The target was acylphosphatase from Planctomycetota.

Target sequence: MERRRVLYAGRVQGVGFRYTAERLAGAYPISGYVKNLADGRVELEAQGMGSDLDAFVDRLGLEMGGKIASATRSDLPVREGESGFEIRY

Starting antibody Fv, numbered sequentially along each chain: VH: EVQLVQSGAEVKKPGASVKVSCKASGYNFSSSLMHWVRQAPGQGLEWIGGIFPEVSKTFYRRKFQGRVTMTADTSTSTVYMELSSLRSEDTAVYYCARFRFLSAIYDYWGQGTLVTVSS VL: DVQVTQSPSSLSASVGDRVTITCRSSESVPSDGDFSALSWYLHKPGKAPQLLIYEASTLQSGVPDRFSGSGSGTDFTLTISSLQPEDFATYYCQQRQGWLFTFGQGTKVEIK

In silico complex, binder last:
């Protein structure tokens, strides 16, 4: 069980990114959220087994890769009691 | 443990085709990108293209467009790369590699397959 | 097209030497904060390439800490602080821009 934060830069807001992330997250046993940032980036936090997180991020990259200039990770502490994957505002 | 095991060396004449296989194990094959990269003698590494097996979506470098076809068989966790209309400059070691979109890296590589094109 | 040029193309060194290899991209490498999407690989004849450094400066798991990476924008550096016998190999930097994946031409590190 691990938690990751991914910051997406590029043409990533106003292009269906958050809805795509939420839709794809439903295929994996992960929890977390996706949120637009004021500086034009998209923040994603996801928690689950490392292999499920890898698959989710790669699948999202496939769908949105033409709009993503960079996708960078940092590690976070696991959050207890989190379920589901949501869009945050 | 992630492993990528490729088919054996091939010797071909100009104008023929070659099909190289890459069998994957130890990870979620269908939801991971697989790329092909080659190295000709005395040359550097050259990206050829990639495939996402689950939806059979392919991406080819323009140089190879029309000559390369990549396919995947999810039931055997195997990717195939076929290169047609072979020329002597296609002589190279061909690698499959698992591509991670995060940080844009190749984290696991096959052992390589030598394809020799000689007249 | 993005051009990625390494310098030098080859070098000779002895065990224990500090080795520095540079990588220059014709277009700025995408980044987020202090991270840049540029990777370094080691390649020995008869073996598959091995990832050493990703995001310009992050060491891959299992890679010795004598390897380090730095740089941003168009200019990047791989440093080997004390060359070991197993480090004689060819080194490649690699960049992605969109769906274009570009390797540098390589730097061959040979025993003196």
């Amino acid at each position: 069980m691990e938690r990751r934060r991914v910051l997406y830069a590029g043409r990533v807001q106003g292009v269906g990114f958050r809805y795509t992330a939420e839709r794809l997250a439903g295929a994996y046993p992960i929890s977390g959220y996706v949120k637009n940032l004021a500086d034009g980036r998209v923040e994603l936090e996801a928690q689950g087994m490392g292999s499920d997180l890898d698959a989710f991020v790669d699948r999202l990259g496939l769908e949105m890769g033409g709009k993503i200039a960079s996708a960078t990770r940092s590690d976070l502490p696991v959050r207890e009691g989190e379920s589901g994957f949501e869009i945050r505002y | 443990e992630v492993q990528l095991v490729q088919s054996g060396a091939e010797v071909k004449k100009p104008g023929a085709s070659v099909k190289v296989s890459c069998k994957a194990s130890g990870y979620n094959f269908s939801s991971s990108l697989m790329h092909w990269v080659r190295q000709a003698p005395g040359q550097g590494l050259e990206w050829i293209g990639g495939i996402f097996p689950e939806v059979s979506k392919t991406f080819y470098r323009r140089k190879f467009q029309g000559r390369v076809t990549m396919t995947a068989d999810t039931s055997t966790s195997t990717v195939y790369m076929e290169l047609s209309s072979l020329r002597s400059e296609d002589t190279a070691v061909y690698y499959c590699a698992r591509f991670r979109f995060l940080s844009a890296i190749y984290d696991y590589w096959g052992q390589g397959t030598l394809v020799t094109v000689s007249s | 097209d993005v051009q990625v040029t390494q310098s030098p193309s080859s070098l000779s060194a002895s065990v224990g030497d500090r080795v520095t290899i540079t990588c220059r991209s014709s277009e700025s490498v995408p980044s987020d904060g202090d991270f840049s999407a540029l990777s370094w690989y080691l390649h020995k004849p008869g073996k598959a390439p091995q990832l050493l450094i990703y995001e310009a400066s992050t060491l891959q798991s299992g890679v010795p800490d004598r390897f380090s990476g730095s740089g941003s924008g168009t200019d990047f550096t791989l440093t080997i602080s004390s060359l070991q016998p197993e480090d004689f190999a060819t080194y490649y930097c690699q960049q992605r821009q969109g769906w274009l994946f570009t390797f540098g031409q390589g730097t061959k590190v040979e025993i003196k």

All structures and binding effects described here were predicted by computation, and experiments might show something different.

The first variant changed heavy S to L at position 31, in CDR-H1, and was predicted to weaken binding. The serine had only grazed target Y28, A55 and D58. The leucine variant could not be placed reliably on the target, so the cause remained unclear.

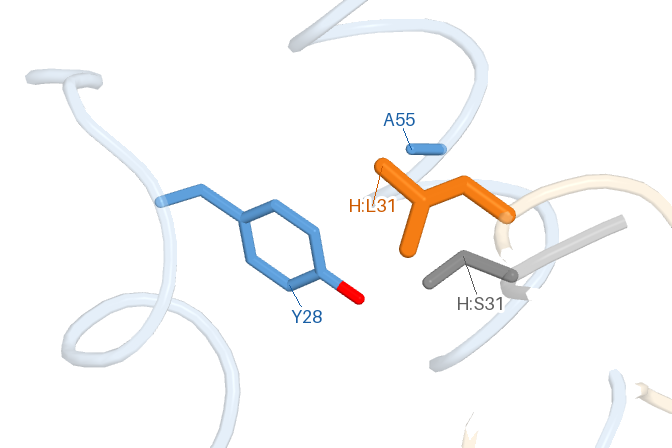
Heavy S to L at position 31, with the old side chain in gray, the new one in orange and target Y28 and A55 in blue. In every panel, a dashed line is a polar contact in that particular model; a bond that most other predictions lack is treated as absent in the text.

With heavy F to P at position 52, in CDR-H2, the modelled interface deteriorated sharply. The phenylalanine had rested against target R59 and L62. No dependable pose emerged, but proline probably removed a useful nonpolar surface and may also have distorted the loop.

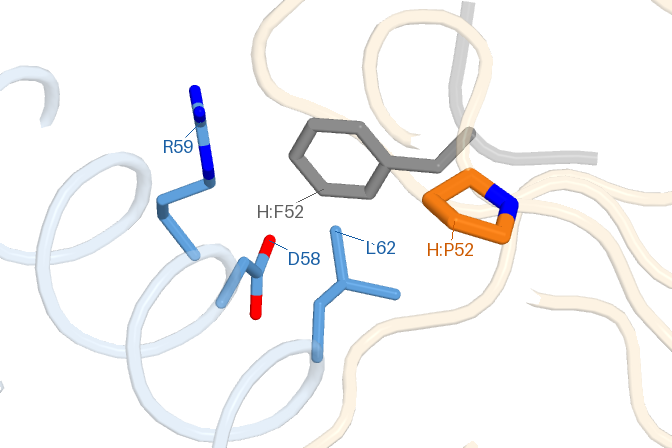
Heavy F to P at position 52, with target D58, R59 and L62.

Heavy N to F at position 28 and heavy R to M at position 100 were together computed to be highly unfavorable. Heavy N28, in CDR-H1, had scarcely reached target A55, whereas heavy R100, in CDR-H3, had formed salt bridges with target D54 and D58. Losing that positive charge was the likelier cause, although the pose was uncertain and neither mutation was tested alone.

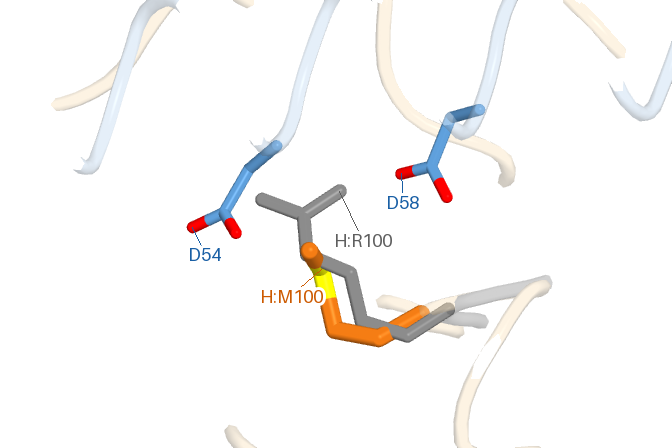
Heavy R to M at position 100, overlaid on the baseline pose beside target D54 and D58.

Light D to N at position 32, in CDR-L1, was predicted to strengthen binding and entered the baseline. The aspartate had made a salt bridge with target R41. The asparagine instead hydrogen-bonded through its backbone to target R41 and S70, and both bonded to and packed against target T72. Elsewhere, heavy S103 gained a backbone-to-backbone hydrogen bond with target A71, and light E55 met target T72. Several neutral contacts along the target's strands apparently outweighed one charge pair.

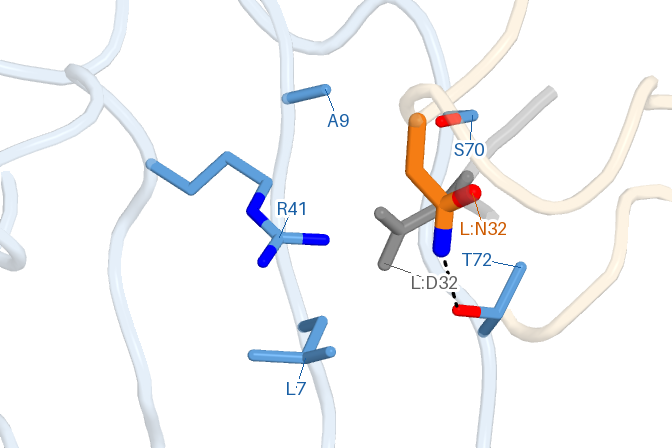
Light D to N at position 32, with target L7, A9, R41, S70 and T72.

After light F to V at position 35, also in CDR-L1, the modelled interface improved, and the valine was kept. In the baseline the ring had only brushed target T72, while the smaller valine packed against it. Light N32 traded the bonds from its backbone for hydrogen bonds to target R41 and the backbone of target L7, plus contact with target A9. Less bulk may have let the loop settle more snugly.

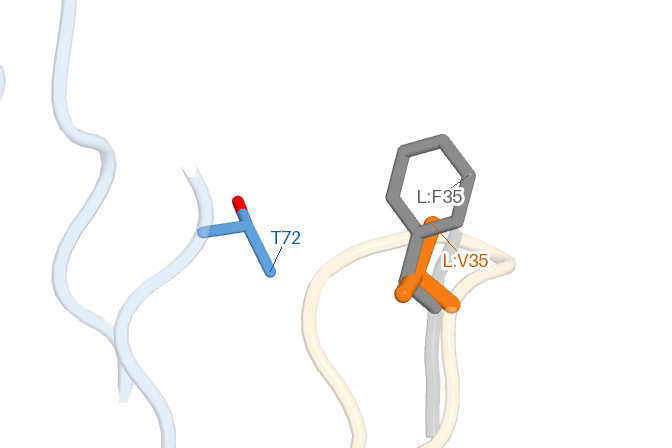
Light F to V at position 35, beside target T72.

Pairing heavy R to V at position 100 with heavy L to P at position 102 was predicted to weaken binding greatly. Valine lost the salt bridges to target D54 and D58. Proline kept the leucine's contacts with target V6 and A71 and added V57, but lost T72 and R73. The pose shifted, and heavy S103 lost its backbone bond to target A71. The missing charge, a constrained CDR-H3 or both could have been responsible.

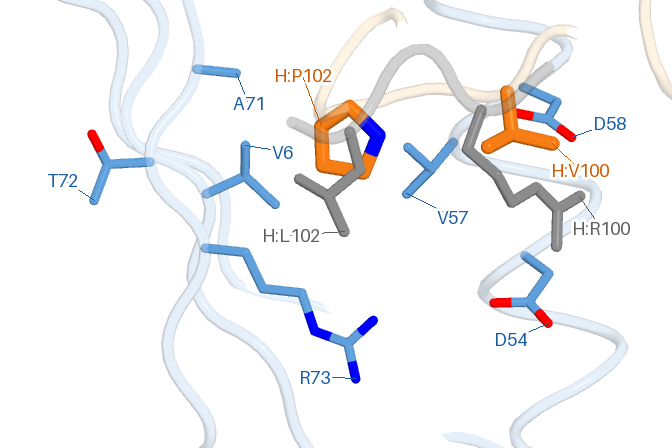
Heavy R to V at position 100 and L to P at position 102, with target residues including D54, D58, A71, T72 and R73.

Heavy S to Y at position 32, in CDR-H1, was computed to be strongly unfavorable. The serine had lain at the edge of target D58, and the tyrosine gained packing and a hydrogen bond with target D54. However, heavy R100 lost its salt bridge to target D58, suggesting that the ring made its contacts at the expense of a more valuable one.

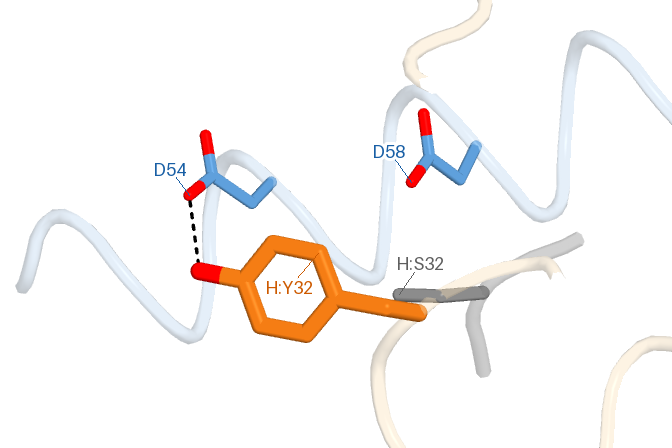
Heavy S to Y at position 32, with target D54 and D58.

The variant with heavy S to W at position 103, in CDR-H3, was predicted to weaken binding. Tryptophan lay against target R73, but the serine's backbone bond with target A71 disappeared, as did the bond from light N32 to target T72. The large indole may have disturbed the fit along this strand.

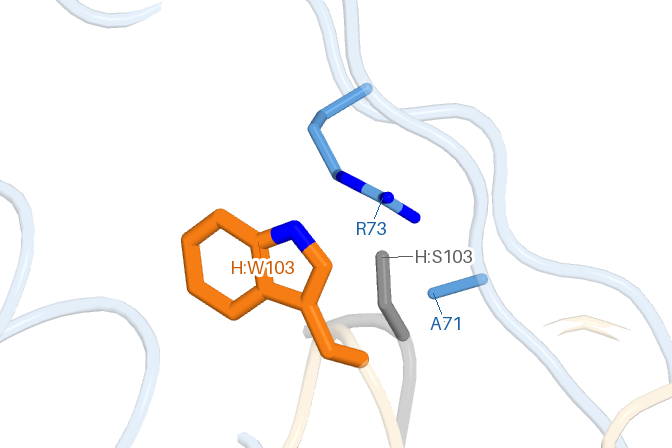
Heavy S to W at position 103, with target A71 and R73.

Light R to L at position 96, in CDR-L3, made the modelled interface deteriorate severely. Arginine had hydrogen-bonded to the backbone of target G65 and I68, whereas leucine found no lasting contact. Heavy F101 also lost its backbone bond to target D58. The target's backbone carbonyls here probably needed a long hydrogen-bond donor, a role that leucine's side chain could not fill.

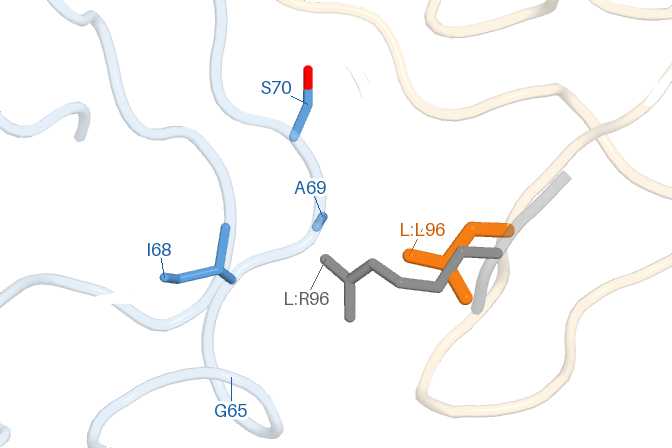
Light R to L at position 96, with target G65, I68, A69 and S70.

In the same loop, light W to Q at position 99 was computed to be unfavorable. Tryptophan had covered target L62 and G65, while glutamine merely skimmed target G65 and G66. Because glycine leaves the backbone exposed, a broad, flat ring plausibly suited this surface better than a flexible polar chain.

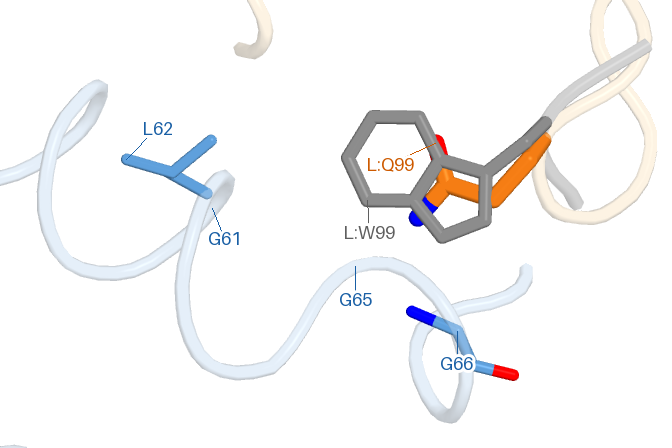
Light W to Q at position 99, with target G61, L62, G65 and G66.

Heavy S to R at position 31 left predicted binding essentially unchanged, and the baseline stood. The serine by now packed against target A55, and arginine kept that contact while reaching target Y28. Heavy F101 gained target I68 and A71 but lost L62, so the gains and losses may have cancelled.

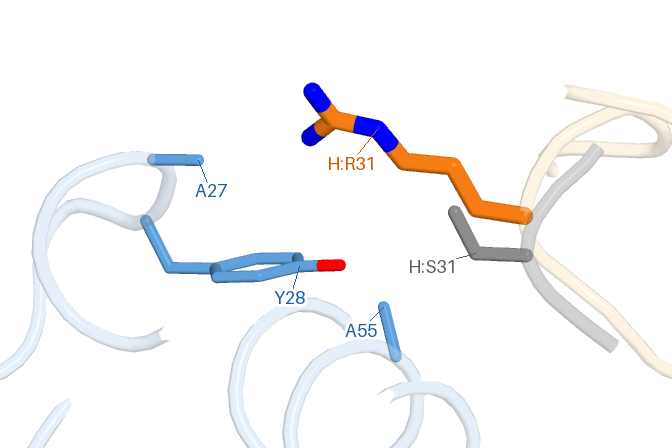
Heavy S to R at position 31, with target A27, Y28 and A55.

Heavy S to I at position 31 was predicted to weaken binding substantially. Isoleucine touched target A55 just as serine had, and heavy F101 exchanged target L62 for I68, much as in the arginine variant. The contacts therefore did not explain the loss. Taken with the leucine result, it suggested that this position tolerated branched hydrophobic side chains poorly.

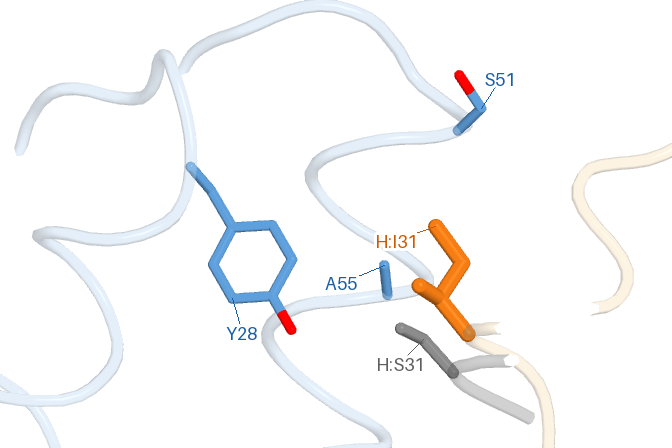
Heavy S to I at position 31, with target Y28, S51 and A55.

When heavy S to R at position 31 was combined with heavy S to Y at position 103, the modelled interface improved, and both joined the baseline. Arginine again added target Y28 to the contact with A55. Tyrosine packed against target T72 and, unlike tryptophan, preserved the backbone bond with target A71, although light N32 lost its bond to target T72. Since arginine alone had been neutral, the gain probably came from the tyrosine or from the two acting together.

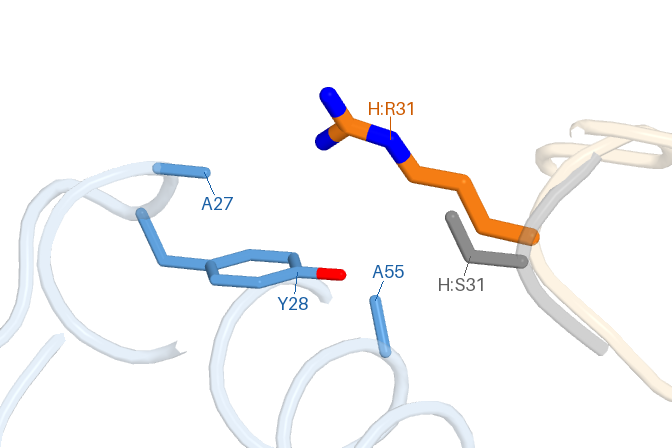
Heavy S to R at position 31 in the paired variant, with target A27, Y28 and A55.

Heavy L to A at position 33 together with heavy L to I at position 102 was computed to be favorable, and both were carried forward. Heavy L33, in CDR-H1, had been in marginal contact with target L62, and alanine made no consistent contact. Isoleucine retained the packing against target A71, T72 and R73. Light S31 gained a backbone hydrogen bond to target S70, while heavy Y103 lost its backbone bond to target A71, which was evidently dispensable here. The loops may have settled differently, but neither mutation could be credited separately.

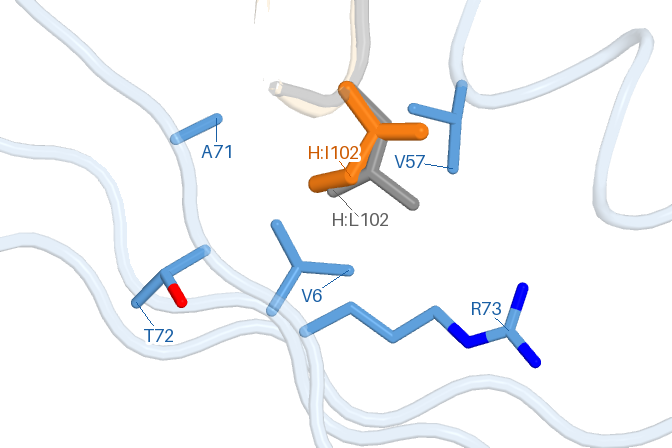
Heavy L to I at position 102, with target V6, V57, A71, T72 and R73.

Changing heavy F to S at position 101, in CDR-H3, was predicted to weaken binding drastically. The ring had lain across target G61, G65 and I68. Serine kept the backbone bond to target D58 and added hydrogen bonds to that residue and the backbone of target V57. Yet the ring's packing vanished, and heavy I102 lost target A71 and T72. Extra polar bonds apparently could not replace the buried nonpolar surface.

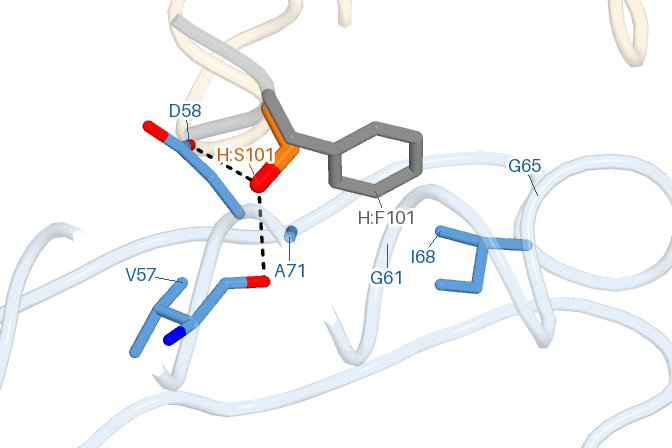
Heavy F to S at position 101, with target V57, D58, G61, G65 and I68.

With heavy F to V at position 101, the modelled interface deteriorated. Valine held the backbone bond to target D58 and the packing against target G61, but fell short of G65 and I68. The penalty was smaller than with serine, consistent with a small hydrophobic side chain doing part of the ring's work.

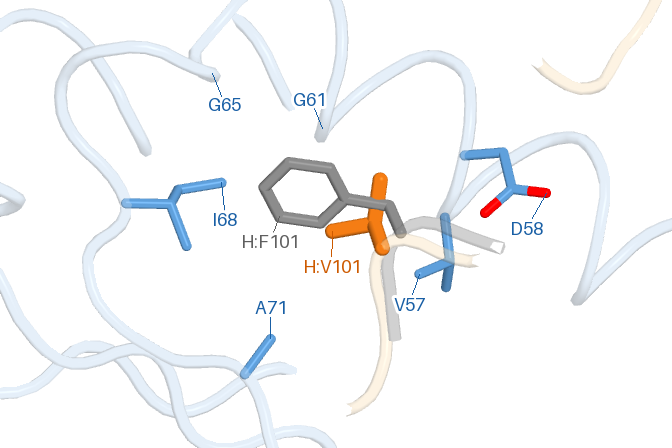
Heavy F to V at position 101, with target V57, D58, G61, G65 and I68.

Heavy E to V at position 54, combined with heavy I to L at position 102, was computed to be unfavorable. The glutamate, in CDR-H2, had made glancing contact with target Y28 and R59, which valine did not sustain. Leucine met the same target residues as isoleucine, while a hydrogen bond to target T72 passed from light E55 to light N32. Lost attraction to target R59 or a poorer leucine fit was possible, but the contacts did not settle the matter.

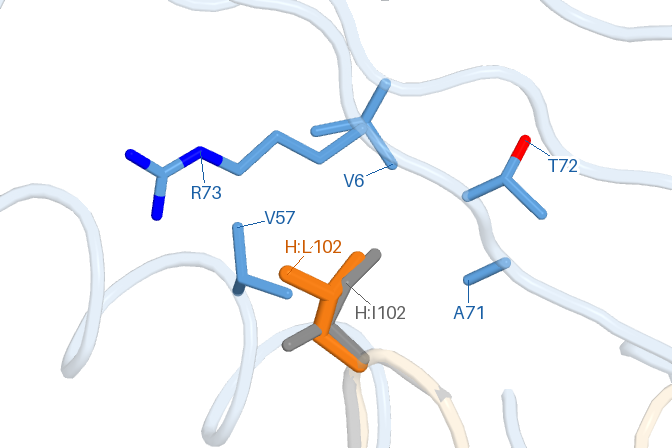
Heavy I to L at position 102, with target V6, V57, A71, T72 and R73.

The best design overall was predicted to bind far more strongly than the start. Its heavy chain carried S to R at position 31, L to A at position 33, L to I at position 102 and S to Y at position 103. Its light chain carried D to N at position 32 and F to V at position 35.

Final sequence: VH: EVQLVQSGAEVKKPGASVKVSCKASGYNFSRSAMHWVRQAPGQGLEWIGGIFPEVSKTFYRRKFQGRVTMTADTSTSTVYMELSSLRSEDTAVYYCARFRFIYAIYDYWGQGTLVTVSS VL: DVQVTQSPSSLSASVGDRVTITCRSSESVPSNGDVSALSWYLHKPGKAPQLLIYEASTLQSGVPDRFSGSGSGTDFTLTISSLQPEDFATYYCQQRQGWLFTFGQGTKVEIK

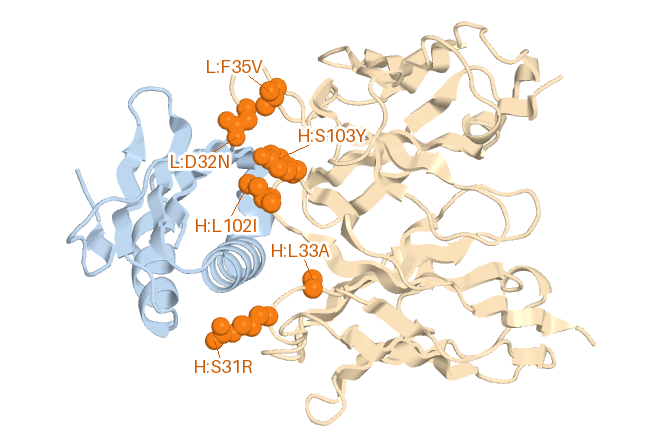
The whole final complex, with the target in pale blue, the binder in pale orange and side chains that differ from the start as orange spheres.

Against the target's helical surface, the predictions favored a positive charge at heavy 100 to pair with target D54 and D58, and a small neighbor at heavy 32. They favored aromatic rings at heavy 52, heavy 101 and light 99, covering the stretch from target R59 to I68. Light 96 was best served by a long donor, with arginine finally bonding to the backbone of target G65, I68 and A69.

Along the target's strands, they favored a neutral hydrogen-bonding side chain at light 32 and a compact hydrophobic one at light 35. Isoleucine at heavy 102 and tyrosine at heavy 103 fitted around target A71 to R73, though their support came from paired mutations, as did that for heavy A33. Heavy 31 accepted serine or arginine, the latter forming a salt bridge with target D52 in the final model.

The predictions argued against branched hydrophobic residues at heavy 31, tyrosine at heavy 32 and tryptophan at heavy 103. Above all, they favored keeping heavy R100, light R96 and the three central aromatic rings, even when a replacement offered new hydrogen bonds.